# Design review: a nanobody against Methyltransferase type 11

Target, Methyltransferase type 11 from Bacteroidota: MKTVEIFKTDVRDEKNACKIIKFLLAKYNNVYKINFDLEDEDNILRVEANRTEIKIRDIIQTVVGLGYRCERIK

Starting nanobody, numbered sequentially along its chain: QVQLQESGGGLVQPGGSLRLSCAASGTIVSDNVMGWYRQAPGKERELVASIFPDGLTNYAESVEGRFTISRDNVKNTLYLQMNSLKPEDTAMYYCRDGLTDSWGQGTQVTVSS

This is the structural model for those sequences.
Amino acid sequence: MKTVEIFKTDVRDEKNACKIIKFLLAKYNNVYKINFDLEDEDNILRVEANRTEIKIRDIIQTVVGLGYRCERIK
Amino acid sequence: QVQLQESGGGLVQPGGSLRLSCAASGTIVSDNVMGWYRQAPGKERELVASIFPDGLTNYAESVEGRFTISRDNVKNTLYLQMNSLKPEDTAMYYCRDGLTDSWGQGTQVTVSS
Repeated sequence: MKTVEIFKTDVRDEKNACKIIKFLLAKYNNVYKINFDLEDEDNILRVEANRTEIKIRDIIQTVVGLGYRCERIK
Repeated sequence: QVQLQESGGGLVQPGGSLRLSCAASGTIVSDNVMGWYRQAPGKERELVASIFPDGLTNYAESVEGRFTISRDNVKNTLYLQMNSLKPEDTAMYYCRDGLTDSWGQGTQVTVSS
């Protein structure tokens, strides 16, 4: 069973998006599939997990702790 | 309700040091990402340093190697040690609980000869 969570962010460029993805993958031991859609006006962060729960609160804290805004949307 | 109170700001000469403190209540500093932000006149508020629940830290490039974020979980207090201060560090410094989006009132740091 796959689960997907979507977050609105203020990440504006691919360089910073790549750094955030690398940080999140390292922090969560590569259990998530993570990408940004920076062409979306909300600078969407998409997190996908297979057969595991997405730690939404932890993801938000991580993105905020890196200096960006992050809010779950559904 | 979360309350954050900063202290330790002041006037200091270039090259000097200050230690900022943020006493927290209504939250546990080791449970949430905690951060120091600063805002200079006419500028947007910017992240200076953050500490994650697991103890990892993150710093703005402009302060890396000079500033150290830490916490005392017994006193429930967040710290920012600021060394080798420059005039460019002059700003109001704010403590933030990143999970609850709670802010302190700020403490002024002025670096001037």

All structures and binding effects described here were computed, and none was measured.

## CDR2 at position 50

The first mutant carried Ser50Asp, and the predicted outcome was a large decline in binding. In the starting design, Ser50 lay against target Gly65 and hydrogen-bonded to its backbone. The mutant could not be placed reliably, perhaps because a carboxylate is costly to bury against backbone. The starting design remained the parent for the next edit.

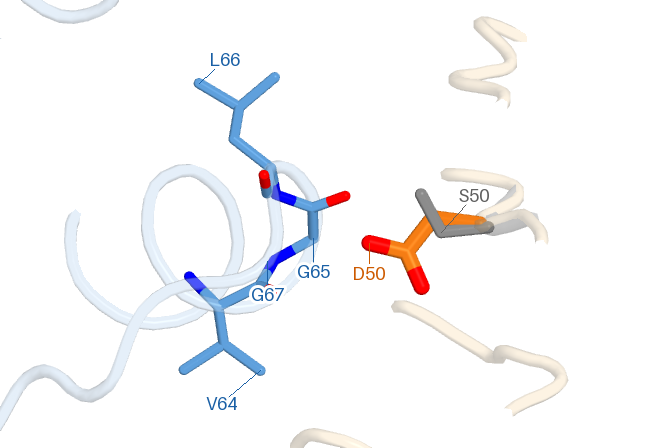
Ser50Asp laid onto the parent's pose, with the old side chain in gray, the new one in orange and target Val64 to Gly67 in blue. Each close-up shows one of several predicted models, with close polar atoms joined by dashes; the text follows the consensus of the predictions, so the two can differ.

With Ser50Thr engineered in, the binder was predicted to be a looser partner. Threonine kept a hydroxyl but added a methyl group, and no dependable pose emerged. The fit against target Gly65 may have been too close for a branched side chain.

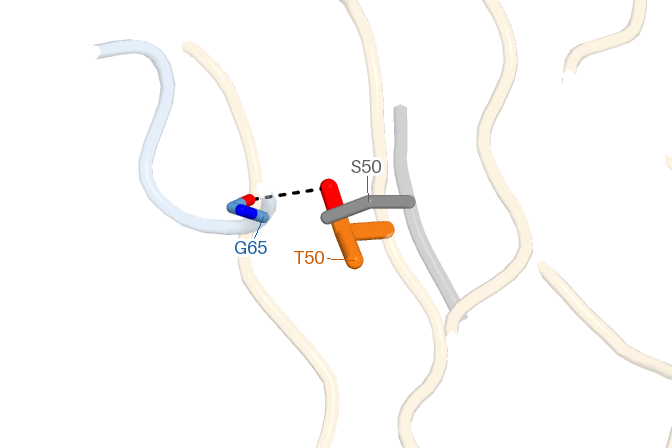
Ser50Thr beside target Gly65.

After Ser50Arg, the complex was expected to form far less readily. The binding geometry was again uncertain. Together, the three substitutions suggested that the space at target Gly65 suited a small, neutral, unbranched residue, and Ser50 was retained.

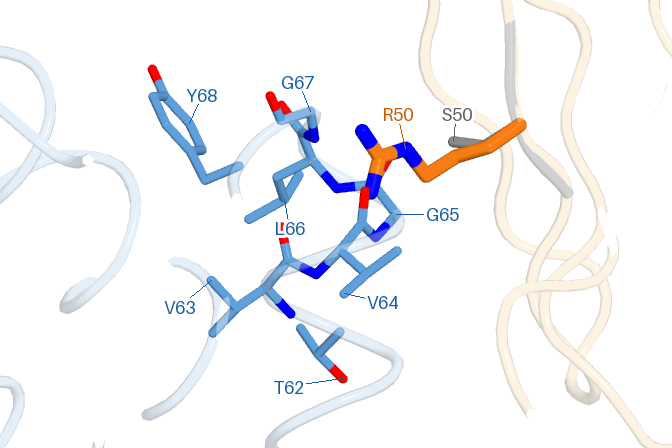
Ser50Arg superimposed on the parent's pose, with target Thr62 to Tyr68.

## CDR3 and CDR1 near target Val64 and Arg57

Predicted binding after Gly98Asn was weaker. Gly98, in CDR3, had only grazed target Val64, and the mutant gave no trustworthy pose. Glycine may have mattered for its small size or the loop shapes it allowed, and it stayed in the parent.

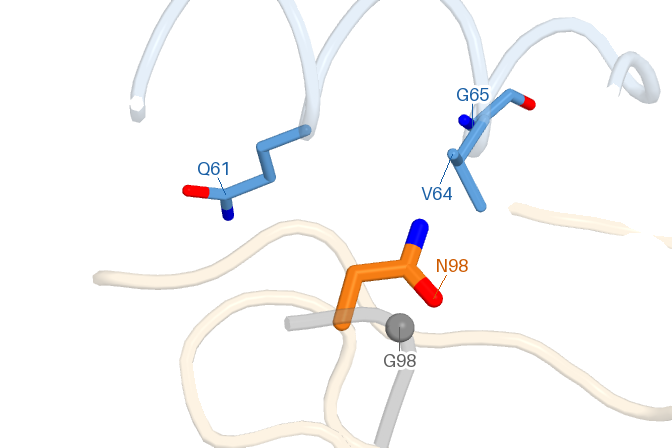
Gly98Asn with target Gln61, Val64 and Gly65.

The next edit was Asn32His in CDR1, and the computed outcome was an improvement. Asn32 had made only marginal contact with target Gln61, whereas histidine formed a hydrogen bond to target Arg57. A neutral imidazole can accept such a bond from arginine, which plausibly explained the gain. This mutant became the parent.

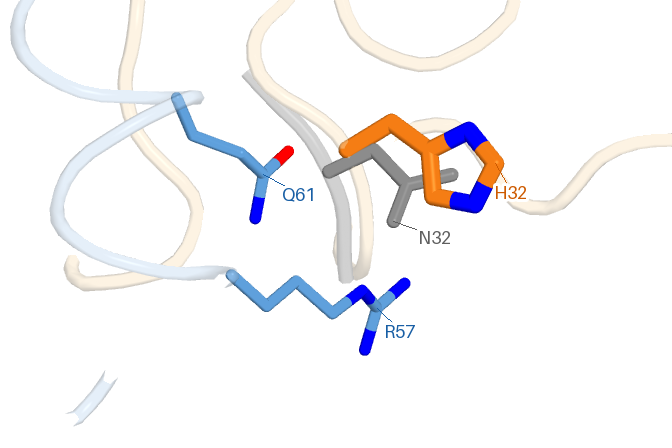
Asn32His with target Arg57 and Gln61.

Introducing Asp31Glu next door left the binder an essentially unchanged partner in the prediction. Both acids merely brushed target Arg57 and Gln61, so the extra methylene apparently reached nothing useful. The edit was not kept.

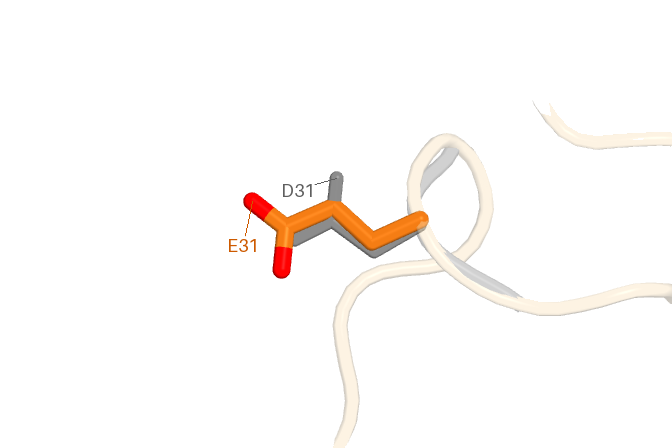
Asp31Glu, with no target residue near enough to be drawn.

## CDR2 and CDR1 along the target's helices

With Phe52Leu in CDR2, the complex was predicted to form more readily. Phenylalanine had rested on target Phe23, Thr62 and Gly65. Leucine sat against target Gln61 and Thr62, and binder Pro53 gained packing on the same Gln61. The smaller hydrophobic side chain may have let the loop settle better against the helix. The parent now carried Asn32His/Phe52Leu.

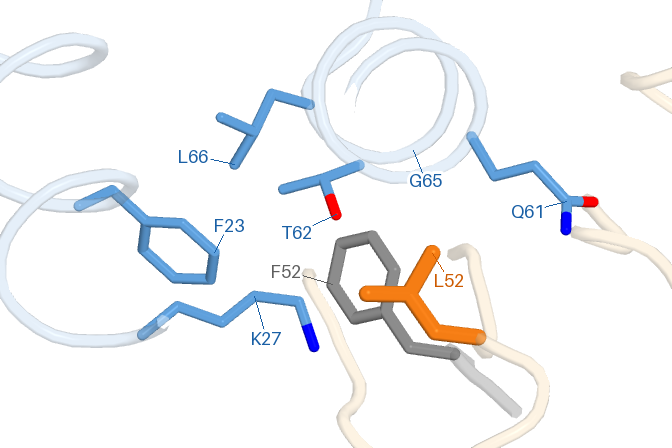
Phe52Leu among target Phe23, Gln61, Thr62 and Gly65.

Asp31Glu was tried again on this parent, and modelled binding was about the same. The backbone of binder Asp31 by now hydrogen-bonded to target Arg57. With glutamate, the backbone also bonded to target Gln61, but binder Leu56 lost its packing on target Phe23. These changes may have offset each other, and Asp31 stayed.

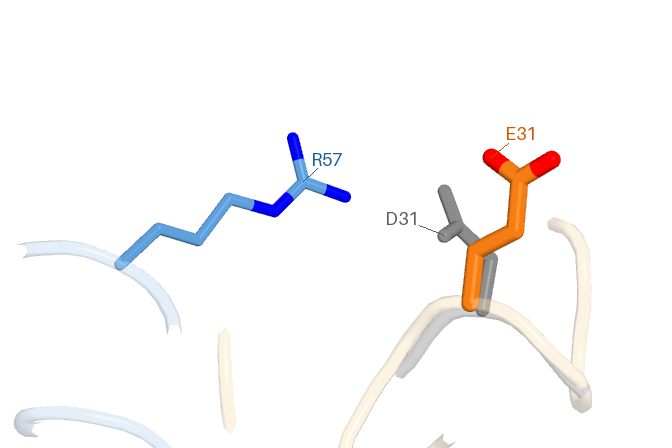
Asp31Glu beside target Arg57.

The binder next received Asn58Phe in CDR2, and predicted binding improved. Asparagine had hydrogen-bonded to the backbone of target Gly65, while phenylalanine lay against target Leu66. Covering that nonpolar side chain was probably worth more than a hydrogen bond for which water could compete. The edit was carried forward, making the parent Asn32His/Phe52Leu/Asn58Phe.

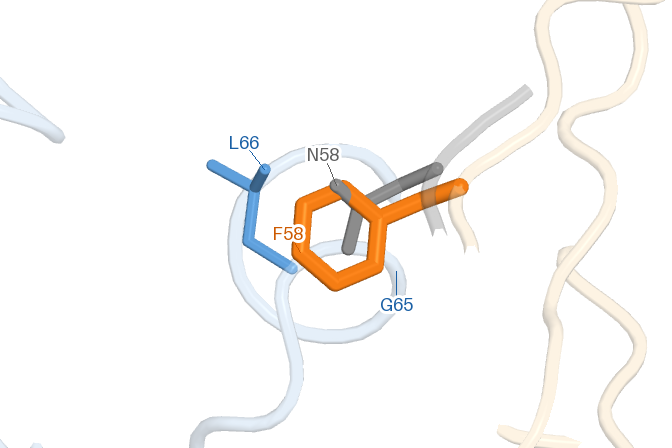
Asn58Phe with target Gly65 and Leu66.

Pro53Gly made the binder a looser partner in the model. Proline's packing on target Gln61 gave way to a hydrogen bond from the glycine backbone. Binder Asp31 also gained a salt bridge with target Arg57, and binder Leu52 gained contact with target Gln61. These additions apparently did not make up for losing the ring's fit or rigidity, and Pro53 was kept.

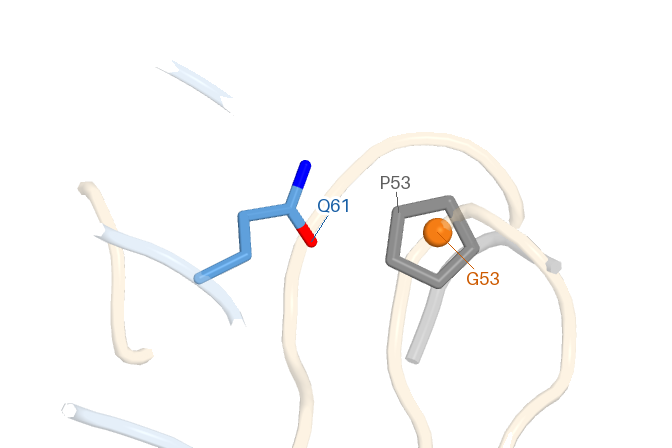
Pro53Gly beside target Gln61.

After Phe58Leu, the complex was expected to form about as readily as before. Leucine kept the contact with target Leu66 and also reached target Phe23 and Gly65. Position 58 therefore seemed to need hydrophobic surface more than an aromatic ring as such. With no clear gain, the parent kept Phe58.

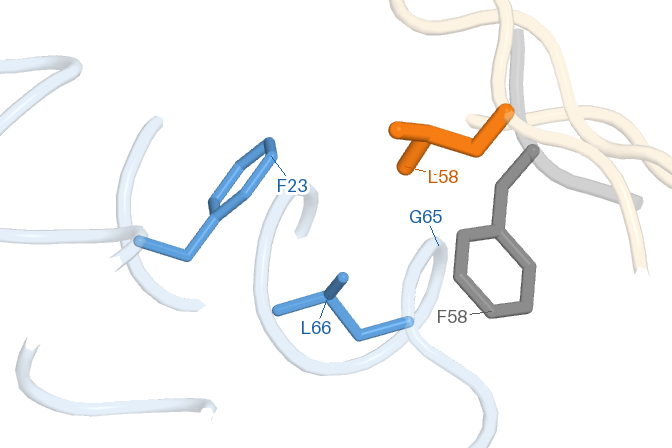
Phe58Leu with target Phe23, Gly65 and Leu66.

## CDR1 against target Gln61 and Val64

Computed binding after Val33Leu was much weaker. Binder Val33 had hydrogen-bonded through its backbone to target Gln61 while nestling against Gln61 and Val64. No reliable pose was found with leucine, whose longer side chain may have kept the backbone from approaching the helix.

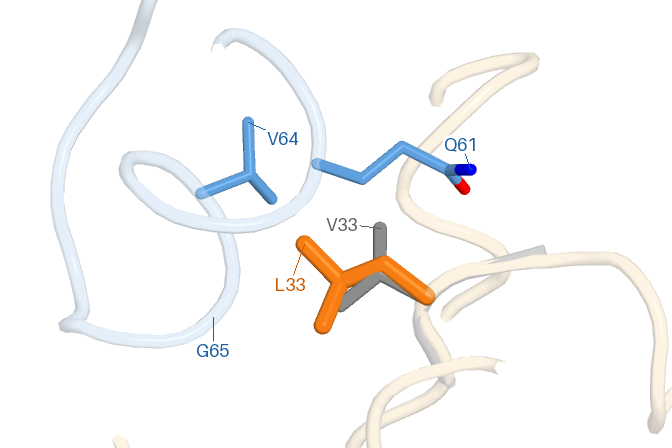
Val33Leu overlaid on the parent's pose, with target Gln61, Val64 and Gly65.

The following mutant carried Val33Thr, and the predicted result was a decline. Threonine, close to valine in shape, preserved the existing contacts and added hydrogen bonds to the backbone and side chain of target Gln61. Binder Leu52 also gained packing there. The contacts did not explain the decline, although stripping water from a hydroxyl may have cost more than the bonds returned. Val33 remained.

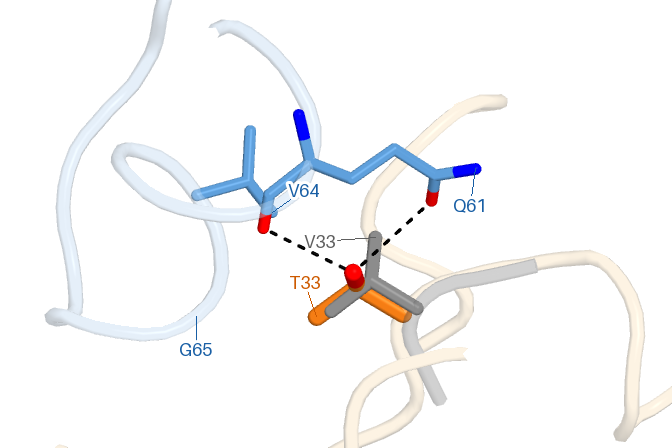
Val33Thr with target Gln61, Val64 and Gly65.

## CDR2 at positions 52 to 54

With Leu52Tyr built in, the binder was predicted to be a far looser partner. In this parent, Leu52 rested on target Thr62. Tyrosine spread across target Phe23, Gln61, Thr62 and Gly65 and hydrogen-bonded to the Thr62 backbone, while binder framework residue Leu47 gained contact with target Leu66. However, target Gln61 lost both its bond to the backbone of binder Asp31 and its packing with binder Pro53. As with phenylalanine, an aromatic ring here seemed to hold neighbouring residues away from the helix. The edit was dropped.

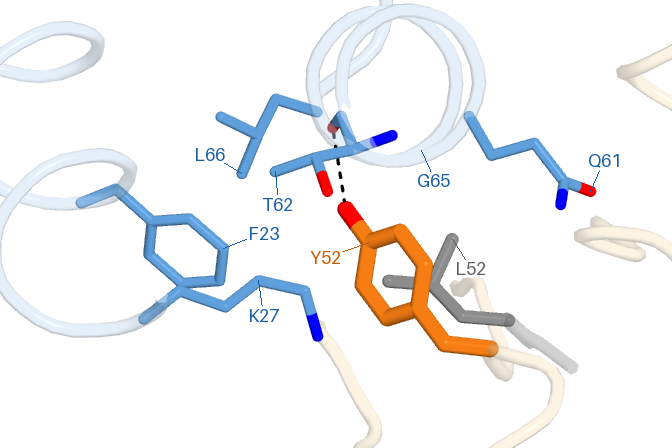
Leu52Tyr among target Phe23, Gln61, Thr62 and Gly65.

After Asp54Arg, the modelled complex formed much less readily. Binder Asp54 had made a salt bridge with target Lys27, and the mutant could not be positioned with confidence. Reversing the charge presumably turned attraction into repulsion, and Asp54 was retained.

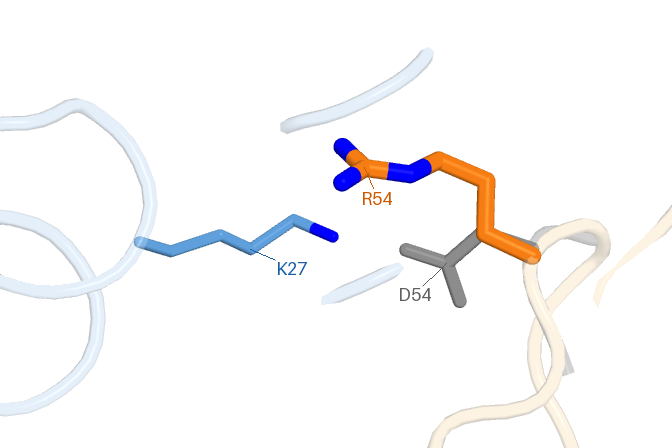
Asp54Arg laid onto the parent's pose, beside target Lys27.

Predicted binding after Pro53Phe was far weaker. Proline's contact with target Gln61 was replaced by phenylalanine's with target Asp58, and binder Asp31 gained a salt bridge to target Arg57. A carboxylate is a poor partner for a nonpolar ring. Since glycine had also fared worse, proline's shape or its restraint on the loop probably mattered too. The parent was unchanged.

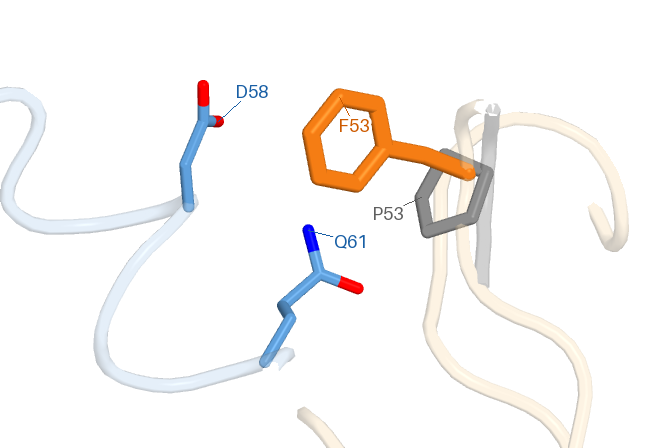
Pro53Phe with target Asp58 and Gln61.

## CDR3 near target Val64 and Arg69

Gly98Arg was then introduced, and the computed outcome was a steep decline. Where glycine had hardly met target Val64, arginine leaned on it and hydrogen-bonded to its backbone. Meanwhile, CDR1 lost the backbone hydrogen bonds from Asp31 to target Arg57 and Gln61, and from Val33 to target Gln61. A side chain at position 98 may have shifted the whole binder, which would also fit the asparagine result. Gly98 stayed.

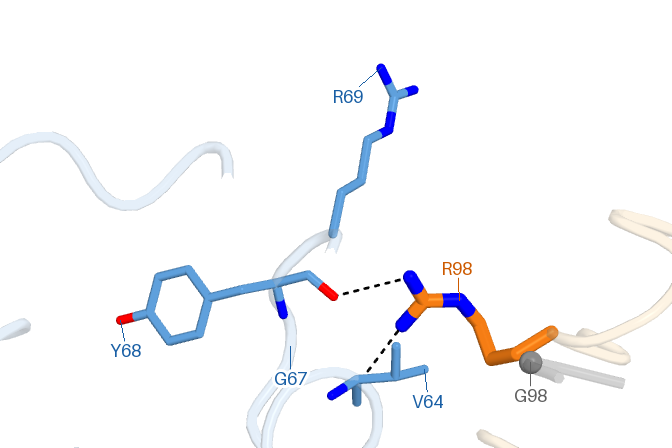
Gly98Arg with target Val64, Gly67, Tyr68 and Arg69.

Arg96Gly made the binder a much looser partner in the prediction. Arg96 had sat near the like charge of target Arg69, whereas glycine made no lasting contact with the target. Binder Leu99 moved from target Gln61 to Val64, and the backbones of binder Asp31 and Val33 lost their bonds to target Gln61. Despite the apparent repulsion, arginine may have supported the arrangement of the loops, or glycine may have made the base of CDR3 too flexible. The edit was not adopted.

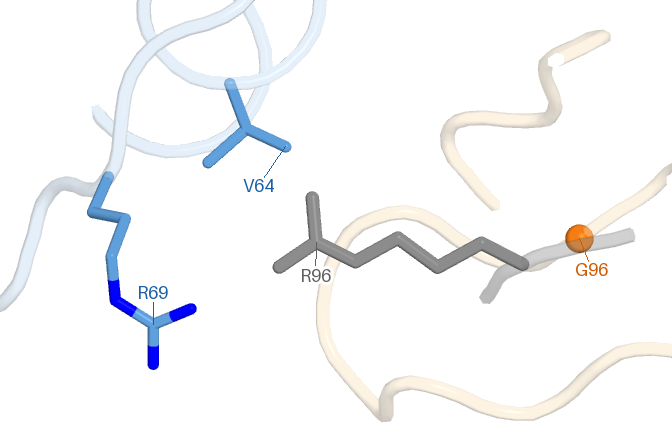
Arg96Gly with target Val64 and Arg69.

## The whole interface

The best design overall was Asn32His/Phe52Leu/Asn58Phe. It was predicted to bind far better than the starting nanobody, and its interface was modelled with confidence.

Final sequence: QVQLQESGGGLVQPGGSLRLSCAASGTIVSDHVMGWYRQAPGKERELVASILPDGLTFYAESVEGRFTISRDNVKNTLYLQMNSLKPEDTAMYYCRDGLTDSWGQGTQVTVSS

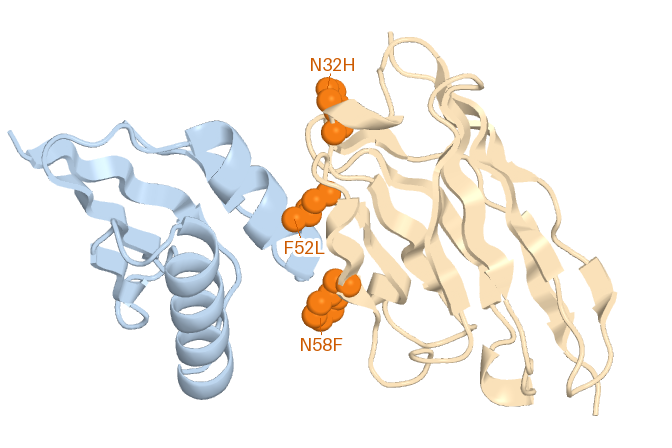
The final complex, with the target in pale blue, the binder in pale orange and the Asn32His/Phe52Leu/Asn58Phe side chains as orange spheres.

The predictions favored a binder that lay close along the target helix from Arg57 to Leu66. Target Gln61 was central, bonding to the backbones of binder Asp31 and Val33 and packing with binder Val33, Pro53 and Leu99. Among the residues tried, the binder did best with valine at 33, serine at 50 against target Gly65, leucine at 52 against target Thr62, proline at 53 and glycine at 98. Histidine was favored at 32, although its bond to target Arg57 was not among the final contacts, and either acid served at 31.

Around this core, the models favored phenylalanine or leucine at binder position 58 to cover target Leu66, an acid at 54 facing target Lys27, and keeping binder Arg96. Binder Leu56 also rested on target Phe23, and binder Asp101 formed a salt bridge with target Arg69, but neither position was edited.

The predictions argued against larger side chains at binder positions 33, 50 and 98, a hydroxyl at 33, aromatic rings at 52 or 53, a positive charge at 54, and glycine at 53 or 96. Several mutants gained contacts yet were predicted to bind more weakly, so a new contact was a poor guide on its own, especially when it came at the expense of the existing fit around target Gln61.